Biochemist: The target is a DUF596 domain-containing protein from Streptomycetaceae: MKDWADDEYCLYVNGGEASDLWAVLADWTQGEDEEEWKKHIPRFARLIACWQPLGFIRVFRSDEWPAYGAGQEVTGEELTELLTDPRSWAYAEEPTQWICVASGDRPISELEEGMCDEGQ

The starting antibody Fv is: VH: QVQLVQSGAEVKKPGSSVKVSCKASGGKFNDYAISWVRQAPGQGLEYLGWINPSSGVAKYNEKFKGRVTITADKSTSTAYMELSSLRSEDTAVYYCARNSDLFRSVIDGLAYWGQGTMVTVSS VL: DVVMTQSPLSLPVTLGQPASISCRSSQSVVKFDGGDLLYWFQQRPGQSPRRLIYKASNRDSGVPDRFSGSGSGTDFTLKISRVEAEDVGVYYCMQTFELLYTFGQGTKLEIK

Modelled complex:
């Protein structure tokens, strides 16, 4: 098993649960403070944007619950727009759409250090 | 105050199915994973699987190989576990349990437990 | 699968004496800074399990301070500094490192 960075593990677990995007933030911060959640959107948006084209994570969107079961997969520029929209990461008691992460088809054991590097 | 209330005891014949319910109150049911655990008389705890009620995705202990189905109904804040092709060794108390308020995912161990549902499988 | 092995399986203790229960995992359960994904439960006779310790060493709210958890990696210990009559029951360790939990076999604590 590879040594996980903490944020990689957090994303991996939420993908296995097919969690909504906000749940990734809630797990990372270990709380329900939405202002604290927002601080970590860029971290997970970058990680998802890297993992998705590599095959390690998938993103689904739907007007009906559950997004993973009923939704359409989001990729490319649509994914970029979704990840940069703060509304995609917000909790709503009565949501109008569901956006989730899910495990990708590529085994996570193939994730290697440096795959997400772009020369910072 | 989080409470998990389960359906009542059941007596079943071998080969039939049982569906146990678990109604959550005092929290946001669709925000927290629900796990199912069983305990045969005089035996230890055995994990069956979990559901994330926000996504509807469930995962199962491989030992049960498709005999277990875990579902959730958001409108009633109720999770269900169905075990099919019952055998005498399936006689056990079945518990539902919820993660704590710290994590919404399954990785935060089972902080709140239901009262248990006795399922007896006999001829 | 992560196998959790407890010892002893039966633990008779005199009231007021300390008790110690060991739990060993077949592989490391360390994840996150400060978070071994290891949990301890108490099940009193006829009751549902009750979580005592989360993430190896943190007591849940309402758990008496005579209970403590320690250890890391693959070796964990639950200690009761002075056993009381209400402590009778079975104690389980559990890991959440994998997406499917596994429990130890249980340790039955009895008063001599």
């Amino acid at each position: 098993m590879k040594d996980w960075a903490d944020d990689e593990y957090c994303l991996y677990v939420n993908g296995g649960e097919a969690s909504d995007l906000w749940a990734v933030l809630a797990d990372w911060t270990q709380g329900e403070d939405e202002e604290e959640w927002k601080k970590h959107i860029p971290r997970f948006a970058r990680l998802i944007a890297c993992w998705q084209p590599l095959g390690f994570i998938r993103v689904f969107r739907s007007d009906e619950w559950p997004a993973y079961g009923a939704g359409q997969e989001v990729t490319g520029e649509e994914l970029t727009e979704l990840l940069t929209d703060p509304r995609s990461w917000a909790y709503a008691e009565e949501p109008t759409q569901w956006i989730c992460v899910a495990s990708g088809d590529r085994p996570i054991s193939e994730l290697e250090e440096g795959m997400c590097d772009e020369g910072q | 105050q989080v409470q998990l209330v389960q359906s009542g005891a059941e007596v079943k014949k071998p080969g039939s199915s049982v569906k146990v319910s678990c109604k959550a109150s005092g929290g946001k049911f669709n925000d927290y994973a629900i796990s199912w655990v069983r305990q045969a008389p005089g035996q230890g705890l055995e994990y069956l699987g979990w559901i994330n009620p926000s996504s509807g995705v469930a995962k199962y202990n491989e030992k049960f190989k498709g005999r277990v189905t875990i579902t959730a109904d958001k409108s009633t804040s109720t999770a269900y576990m169905e075990l099919s092709s019952l055998r005498s060794e399936d006689t056990a108390v079945y518990y539902c349990a919820r993660n704590s308020d710290l994590f919404r995912s399954v990785i935060d161990g089972l902080a709140y437990w239901g009262q248990g549902t006795m399922v007896t499988v006999s001829s | 699968d992560v196998v959790m092995t407890q010892s002893p399986l039966s633990l008779p203790v005199t009231l007021g004496q300390p008790a110690s229960i060991s739990c060993r995992s077949s592989q490391s359960v360390v994840k996150f800074d400060g978070g071994d994904l290891l949990y301890w439960f108490q099940q009193r006779p006829g009751q549902s399990p009750r979580r005592l310790i989360y993430k190896a060493s943190n007591r849940d709210s309402g758990v008496p301070d005579r209970f403590s958890g320690s250890g890391s990696g693959t070796d964990f210990t639950l200690k009761i500094s002075r056993v009381e009559a209400e402590d009778v029951g079975v104690y389980y360790c559990m890991q959440t490192f994998e997406l499917l939990y596994t429990f130890g076999q249980g340790t039955k604590l009895e008063i001599k």

Structural biologist: Every structure and effect on binding here comes from computation, not experiment.

Biochemist: Numbering each chain sequentially, with H: for heavy, L: for light and target residues unprefixed, do H:D31F, L:V30P and L:T96S leave the target bound more firmly?

Structural biologist: Yes, far more firmly in the prediction, making this mutant the parent. The starting design has no reliable placement, whereas H:F31 now rests against W22, E32 and Y91. L:P30 grazes Y9, and L:S96 makes no lasting contact. Phenylalanine plausibly suits those aromatic neighbors, but the three mutations share the credit.

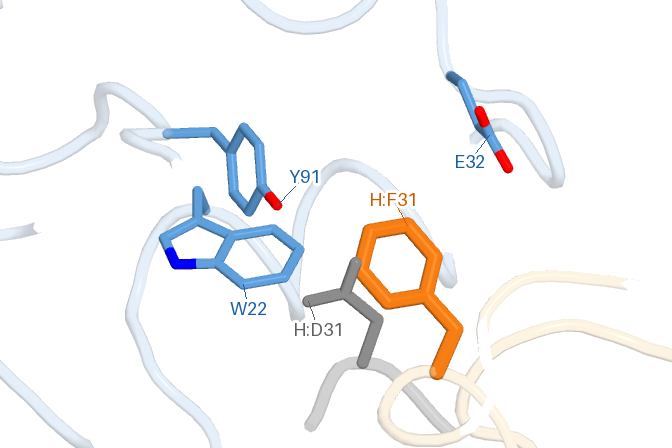
H:D31F beside W22, E32 and Y91, with the old side chain gray, the new orange and target residues blue. These views use one predicted model apiece and draw its polar contacts as dashes; a bond that most other predictions lack is treated as absent in the text.

Biochemist: True or false: H:F31M, H:V57R and H:I107W together outperform the parent.

Structural biologist: False, predicted binding is far worse. In the parent, H:F31 meets W22 and Y91, H:V57 touches E17, A18 and Y68, and H:I107 lies against Y9 and V13. The mutant finds no convincing pose, perhaps because arginine and tryptophan crowd their sites.

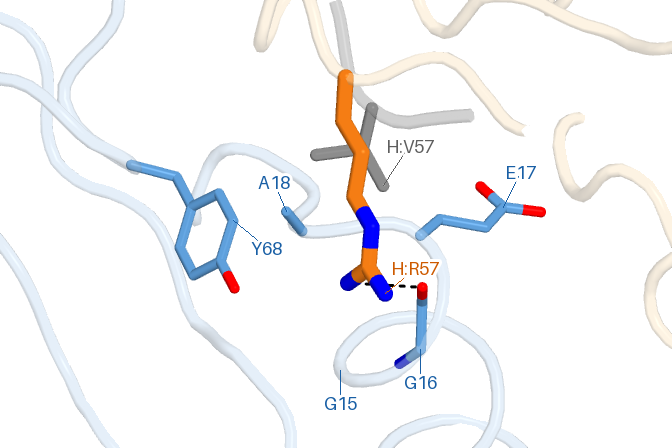
H:V57R with E17, A18 and Y68.

Biochemist: Is the H:S55D, H:V57I, H:F103M version a better binder?

Structural biologist: No, it's predicted to be much poorer, with no dependable placement. The parent's H:S55 hydrogen-bonds to the E17 backbone, H:V57 sits alongside, and H:F103 covers W22, A23, A26 and D27. Aspartate near acidic E17 and the missing ring are both suspects.

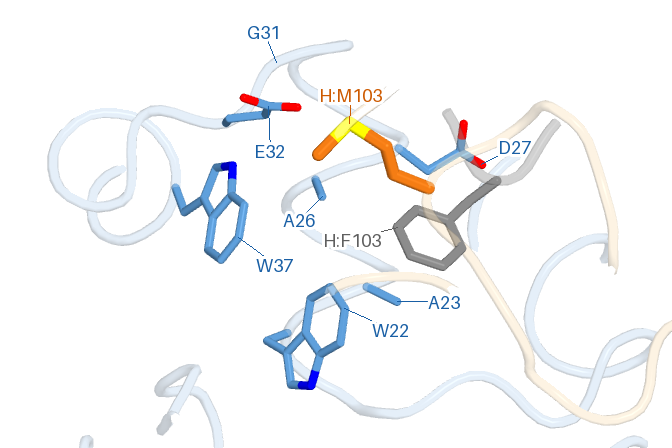
H:F103M with W22, A23, A26 and D27.

Biochemist: Suppose someone swaps in H:K59H, H:L102V and H:I107A. Is that an upgrade?

Structural biologist: No, a predicted downgrade. H:H59 hydrogen-bonds to the G16 backbone, where lysine only brushes that residue. However, H:V102 trades Q30 and G31 for A26, and H:A107 loses Y9 and V13. Lost packing from the shorter side chains may outweigh the gain.

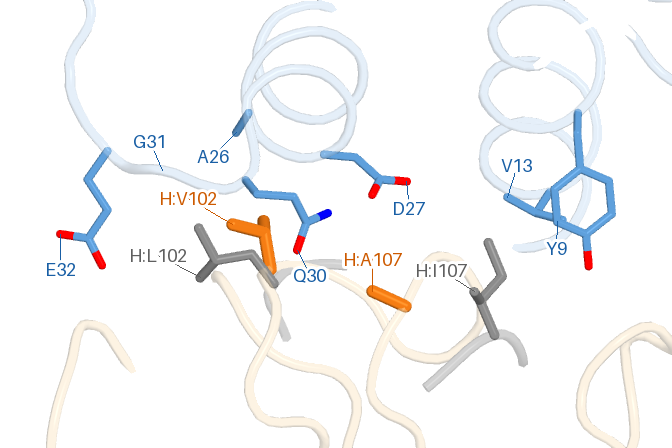
H:L102V and H:I107A with Y9, V13, A26 and Q30.

Biochemist: How do H:K28Q and H:F31D alter the interaction?

Structural biologist: The modelled interaction is diminished. Glutamine gives up H:K28's salt bridges to E32 and E93, aspartate loses the ring's contacts with W22, E32 and Y91, and the pose shifts. Both mutations make the loop more negative, probably unhelpful beside these glutamates.

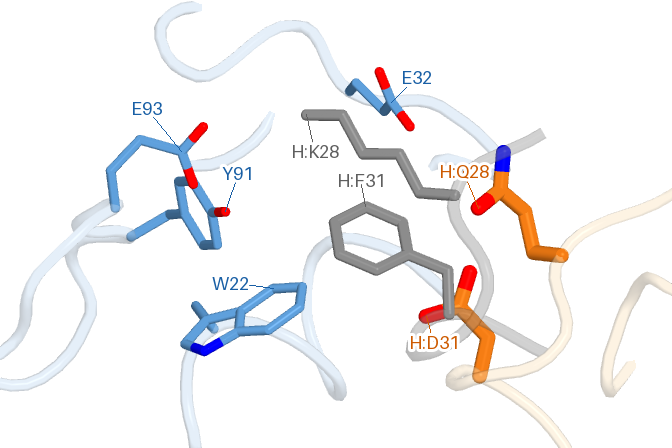
H:F31D and H:K28Q with W22, E32, Y91 and E93.

Biochemist: Do H:F31K and L:E98V reduce the hold on the target?

Structural biologist: Yes, the predicted hold is greatly reduced, and no clear binding mode emerges. L:E98 only skims Y12 in the parent, so losing H:F31's aromatic packing seems the likelier cause, though neither mutation is isolated.

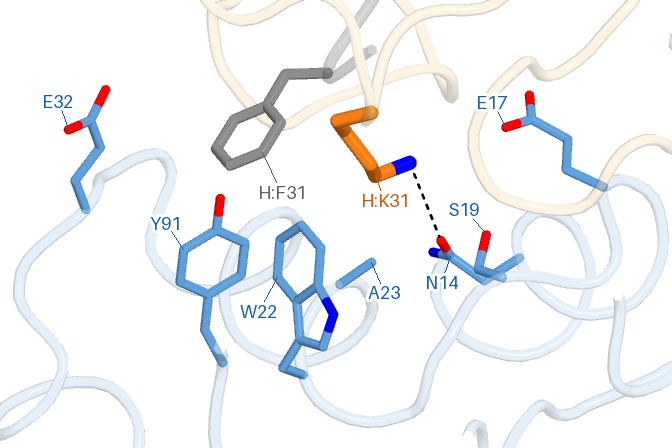
H:F31K with E17, W22, E32 and Y91.

Biochemist: Do H:S105H and L:P30F leave the target bound more firmly?

Structural biologist: No, far less firmly by prediction, without a trustworthy pose. The parent's H:S105 hydrogen-bonds to E17 through both backbone and side chain, while L:P30 just reaches Y9. Bulky rings may be hard to accommodate in that arrangement.

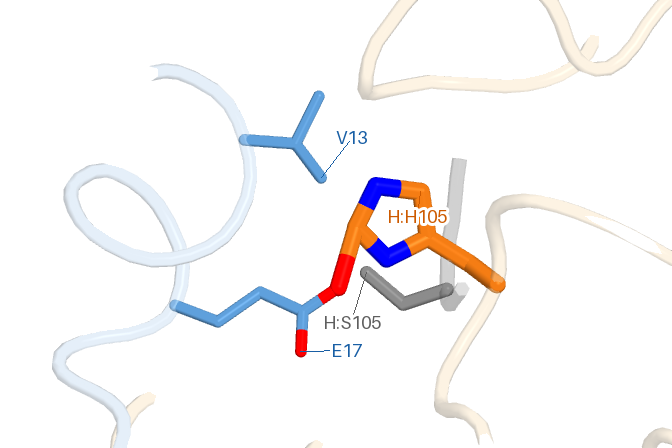
H:S105H with V13 and E17.

Biochemist: True or false: H:S55W, H:V57T and L:P30I together beat the parent.

Structural biologist: False, the mutant is expected to underperform badly, and its placement is uncertain. Tryptophan removes the small hydroxyl suited to bonding with E17's backbone, threonine adds polarity where valine meets A18 and Y68, and losing proline may loosen the loop near Y9. Any could contribute.

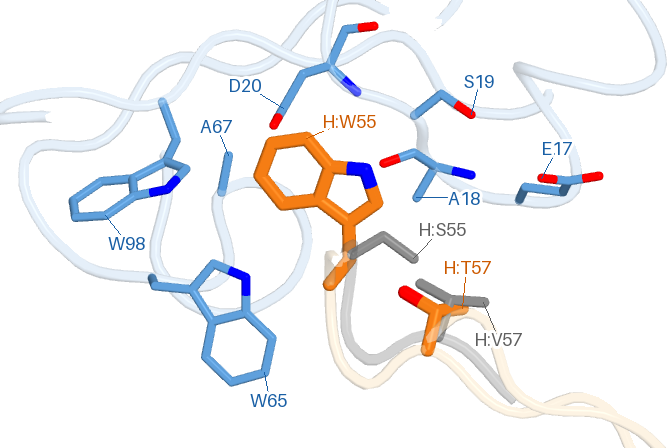
H:S55W and H:V57T laid onto the parent's pose, with E17, A18 and W65.

Biochemist: Is the H:F31I, H:S54D version a better binder?

Structural biologist: No, they're predicted to be on par, so the parent stays. In a shifted pose, H:I31 keeps W22 and exchanges E32 and Y91 for A23 and D27. H:D54 retains serine's backbone hydrogen bond to W65 but approaches like-charged D20. The new packing may offset the losses.

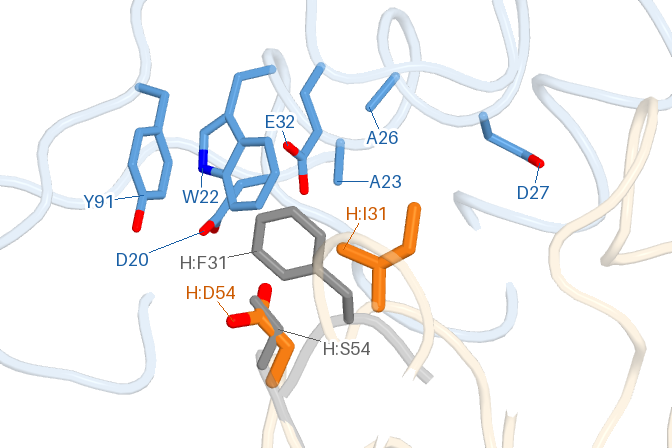
H:F31I and H:S54D with D20, W22, A23 and D27.

Biochemist: Would H:K28Y, H:F103I and H:R104N be an upgrade?

Structural biologist: No, a computed downgrade. H:Y28 leans on E32 without lysine's salt bridges. H:I103 keeps W22 and A26 but loses A23 and D27, and H:N104 forfeits arginine's salt bridge and hydrogen bond to D27. This acidic surface may miss the positive charges, the ring or both.

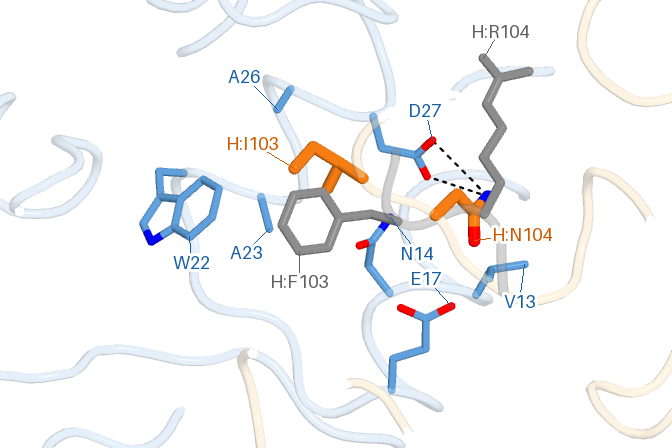
H:F103I and H:R104N with E17, W22, A26 and D27.

Biochemist: How do H:S105Y, H:V106N and L:E98L alter the interaction?

Structural biologist: It is diminished in the prediction. H:Y105 exchanges serine's hydrogen bonds to E17 for packing against C10, V13 and D27, while H:N106 loses valine's contact with V13. L:L98 meets Y12 more fully than glutamate does, apparently without compensating.

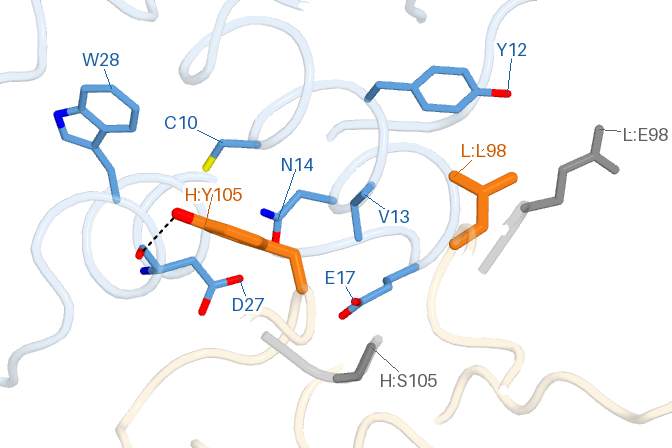
H:S105Y and L:E98L with C10, Y12, V13 and E17, the parent laid onto the mutant's pose.

Biochemist: Do H:N30S and L:D33K reduce the hold?

Structural biologist: No, the predicted hold becomes far firmer, and this is the new parent. L:D33 sits near like-charged D6. Lysine keeps the backbone hydrogen bond there, nestles against D6 and W28, and bonds to W28's backbone. Neither H:N30 nor H:S30 makes steady contact, so I infer that charge relief and the W28 contacts matter most. Elsewhere, H:R104 and H:S105 gain hydrogen bonds to D27.

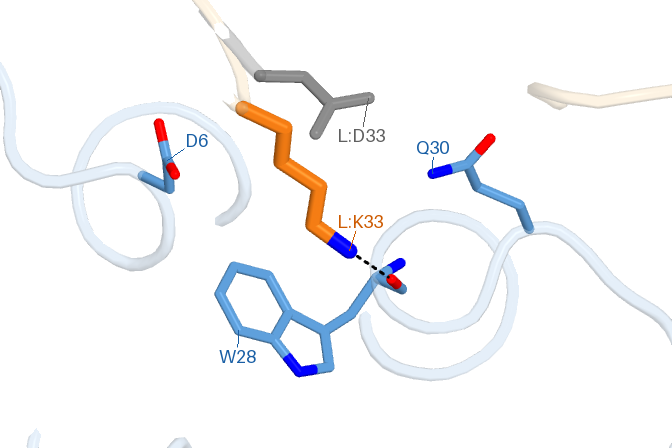
L:D33K with D6, W28 and Q30.

Biochemist: Do H:S55Y, L:F32H and L:K33W leave the target bound more firmly?

Structural biologist: No, much less firmly, as modelled. H:Y55 loses serine's bond to E17's backbone and lies against S19, D20 and W22. L:H32 gives up C10 but hydrogen-bonds to D6. L:W33 adds packing while sacrificing the positive charge and the bond to W28. Extra bulk seems a poor substitute for those polar contacts.

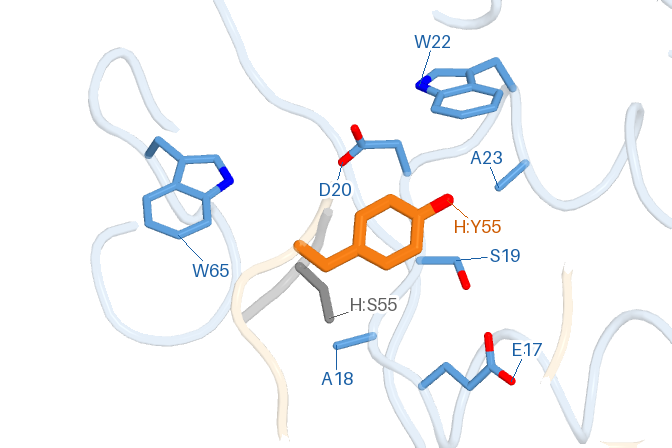
H:S55Y with E17, S19, D20 and W22.

Biochemist: True or false: H:S55T, H:L102I and H:S105E together outperform the parent.

Structural biologist: False, predicted binding is weaker. H:T55 bonds to the backbone of A18 instead of E17, and H:I102 moves from the edge of Q30 and G31 to E32. H:E105 loses serine's hydrogen bond to D27, whose charge probably repels it.

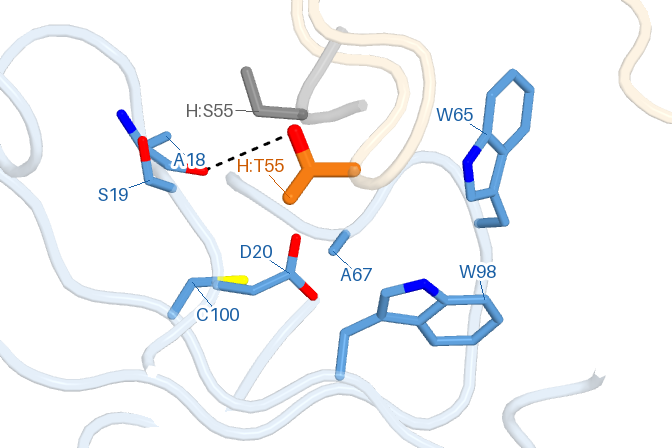
H:S55T with A18, S19, A67 and C100.

Biochemist: Is the H:K28T, H:V106L, L:F97H version a better binder?

Structural biologist: Yes, it's predicted to bind better and becomes the parent. The mutated residues' contacts don't explain why: H:T28 loses the E93 salt bridge, H:L106 keeps valine's contacts with E17, and neither L:F97 nor L:H97 steadily touches the target. The benefit may be indirect, since H:R104 gains a salt bridge to E32 and H:I107 gains packing against Y9.

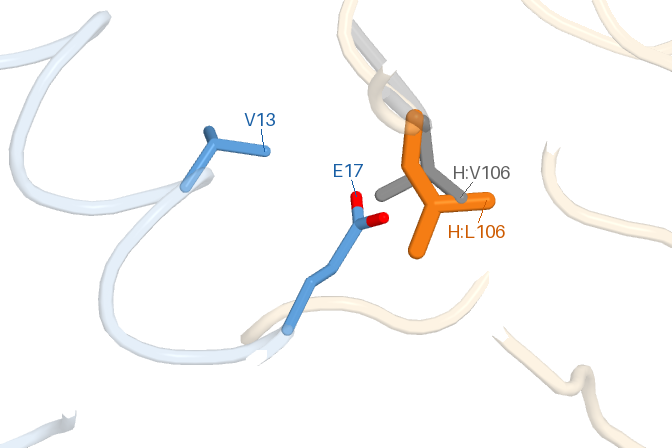
H:V106L with V13 and E17.

Biochemist: Suppose someone swaps in H:N52D and L:L99I. An upgrade?

Structural biologist: No, a large predicted downgrade. H:D52 replaces asparagine's hydrogen bond to E17 with likely repulsion. L:I99 keeps Y12 and G16 but loses V13, and H:R104's salt bridge to E32 also disappears.

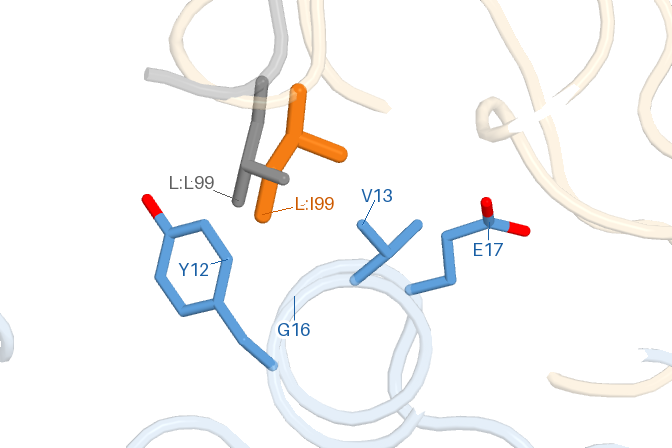
L:L99I with Y12, V13, G16 and E17.

Biochemist: Which design comes out best overall?

Structural biologist: The one carrying H:K28T, H:N30S, H:D31F, H:V106L, L:V30P, L:D33K, L:T96S and L:F97H, predicted to bind far better than the start: VH: QVQLVQSGAEVKKPGSSVKVSCKASGGTFSFYAISWVRQAPGQGLEYLGWINPSSGVAKYNEKFKGRVTITADKSTSTAYMELSSLRSEDTAVYYCARNSDLFRSLIDGLAYWGQGTMVTVSS VL: DVVMTQSPLSLPVTLGQPASISCRSSQSVPKFKGGDLLYWFQQRPGQSPRRLIYKASNRDSGVPDRFSGSGSGTDFTLKISRVEAEDVGVYYCMQSHELLYTFGQGTKLEIK

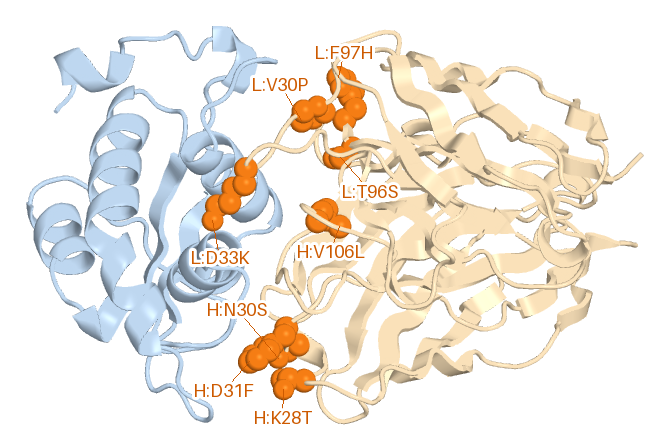
The final complex, with the target pale blue, the binder pale orange and side chains that differ from the start as orange spheres.

Biochemist: What does this target want from a binder?

Structural biologist: The predictions favor positive or neutral hydrogen-bonding partners for its acidic residues: L:K33 by D6, H:R104 by E32, H:N52 and H:S55 at E17, and H:S105 at D27. They also favor hydrophobic packing, with aromatic H:F31 against W22 and Y91, L:F32 against C10 and W28, and aliphatic H:I107 and L:L99 along the helix bearing Y9, Y12 and V13.

They argue against acidic side chains facing D6, E17 or D27, enlarging H:S55 or H:S105, replacing H:F31 with a charged residue, and trimming H:F103 or H:I107. Because the mutations come in groups, each single-position preference remains an inference.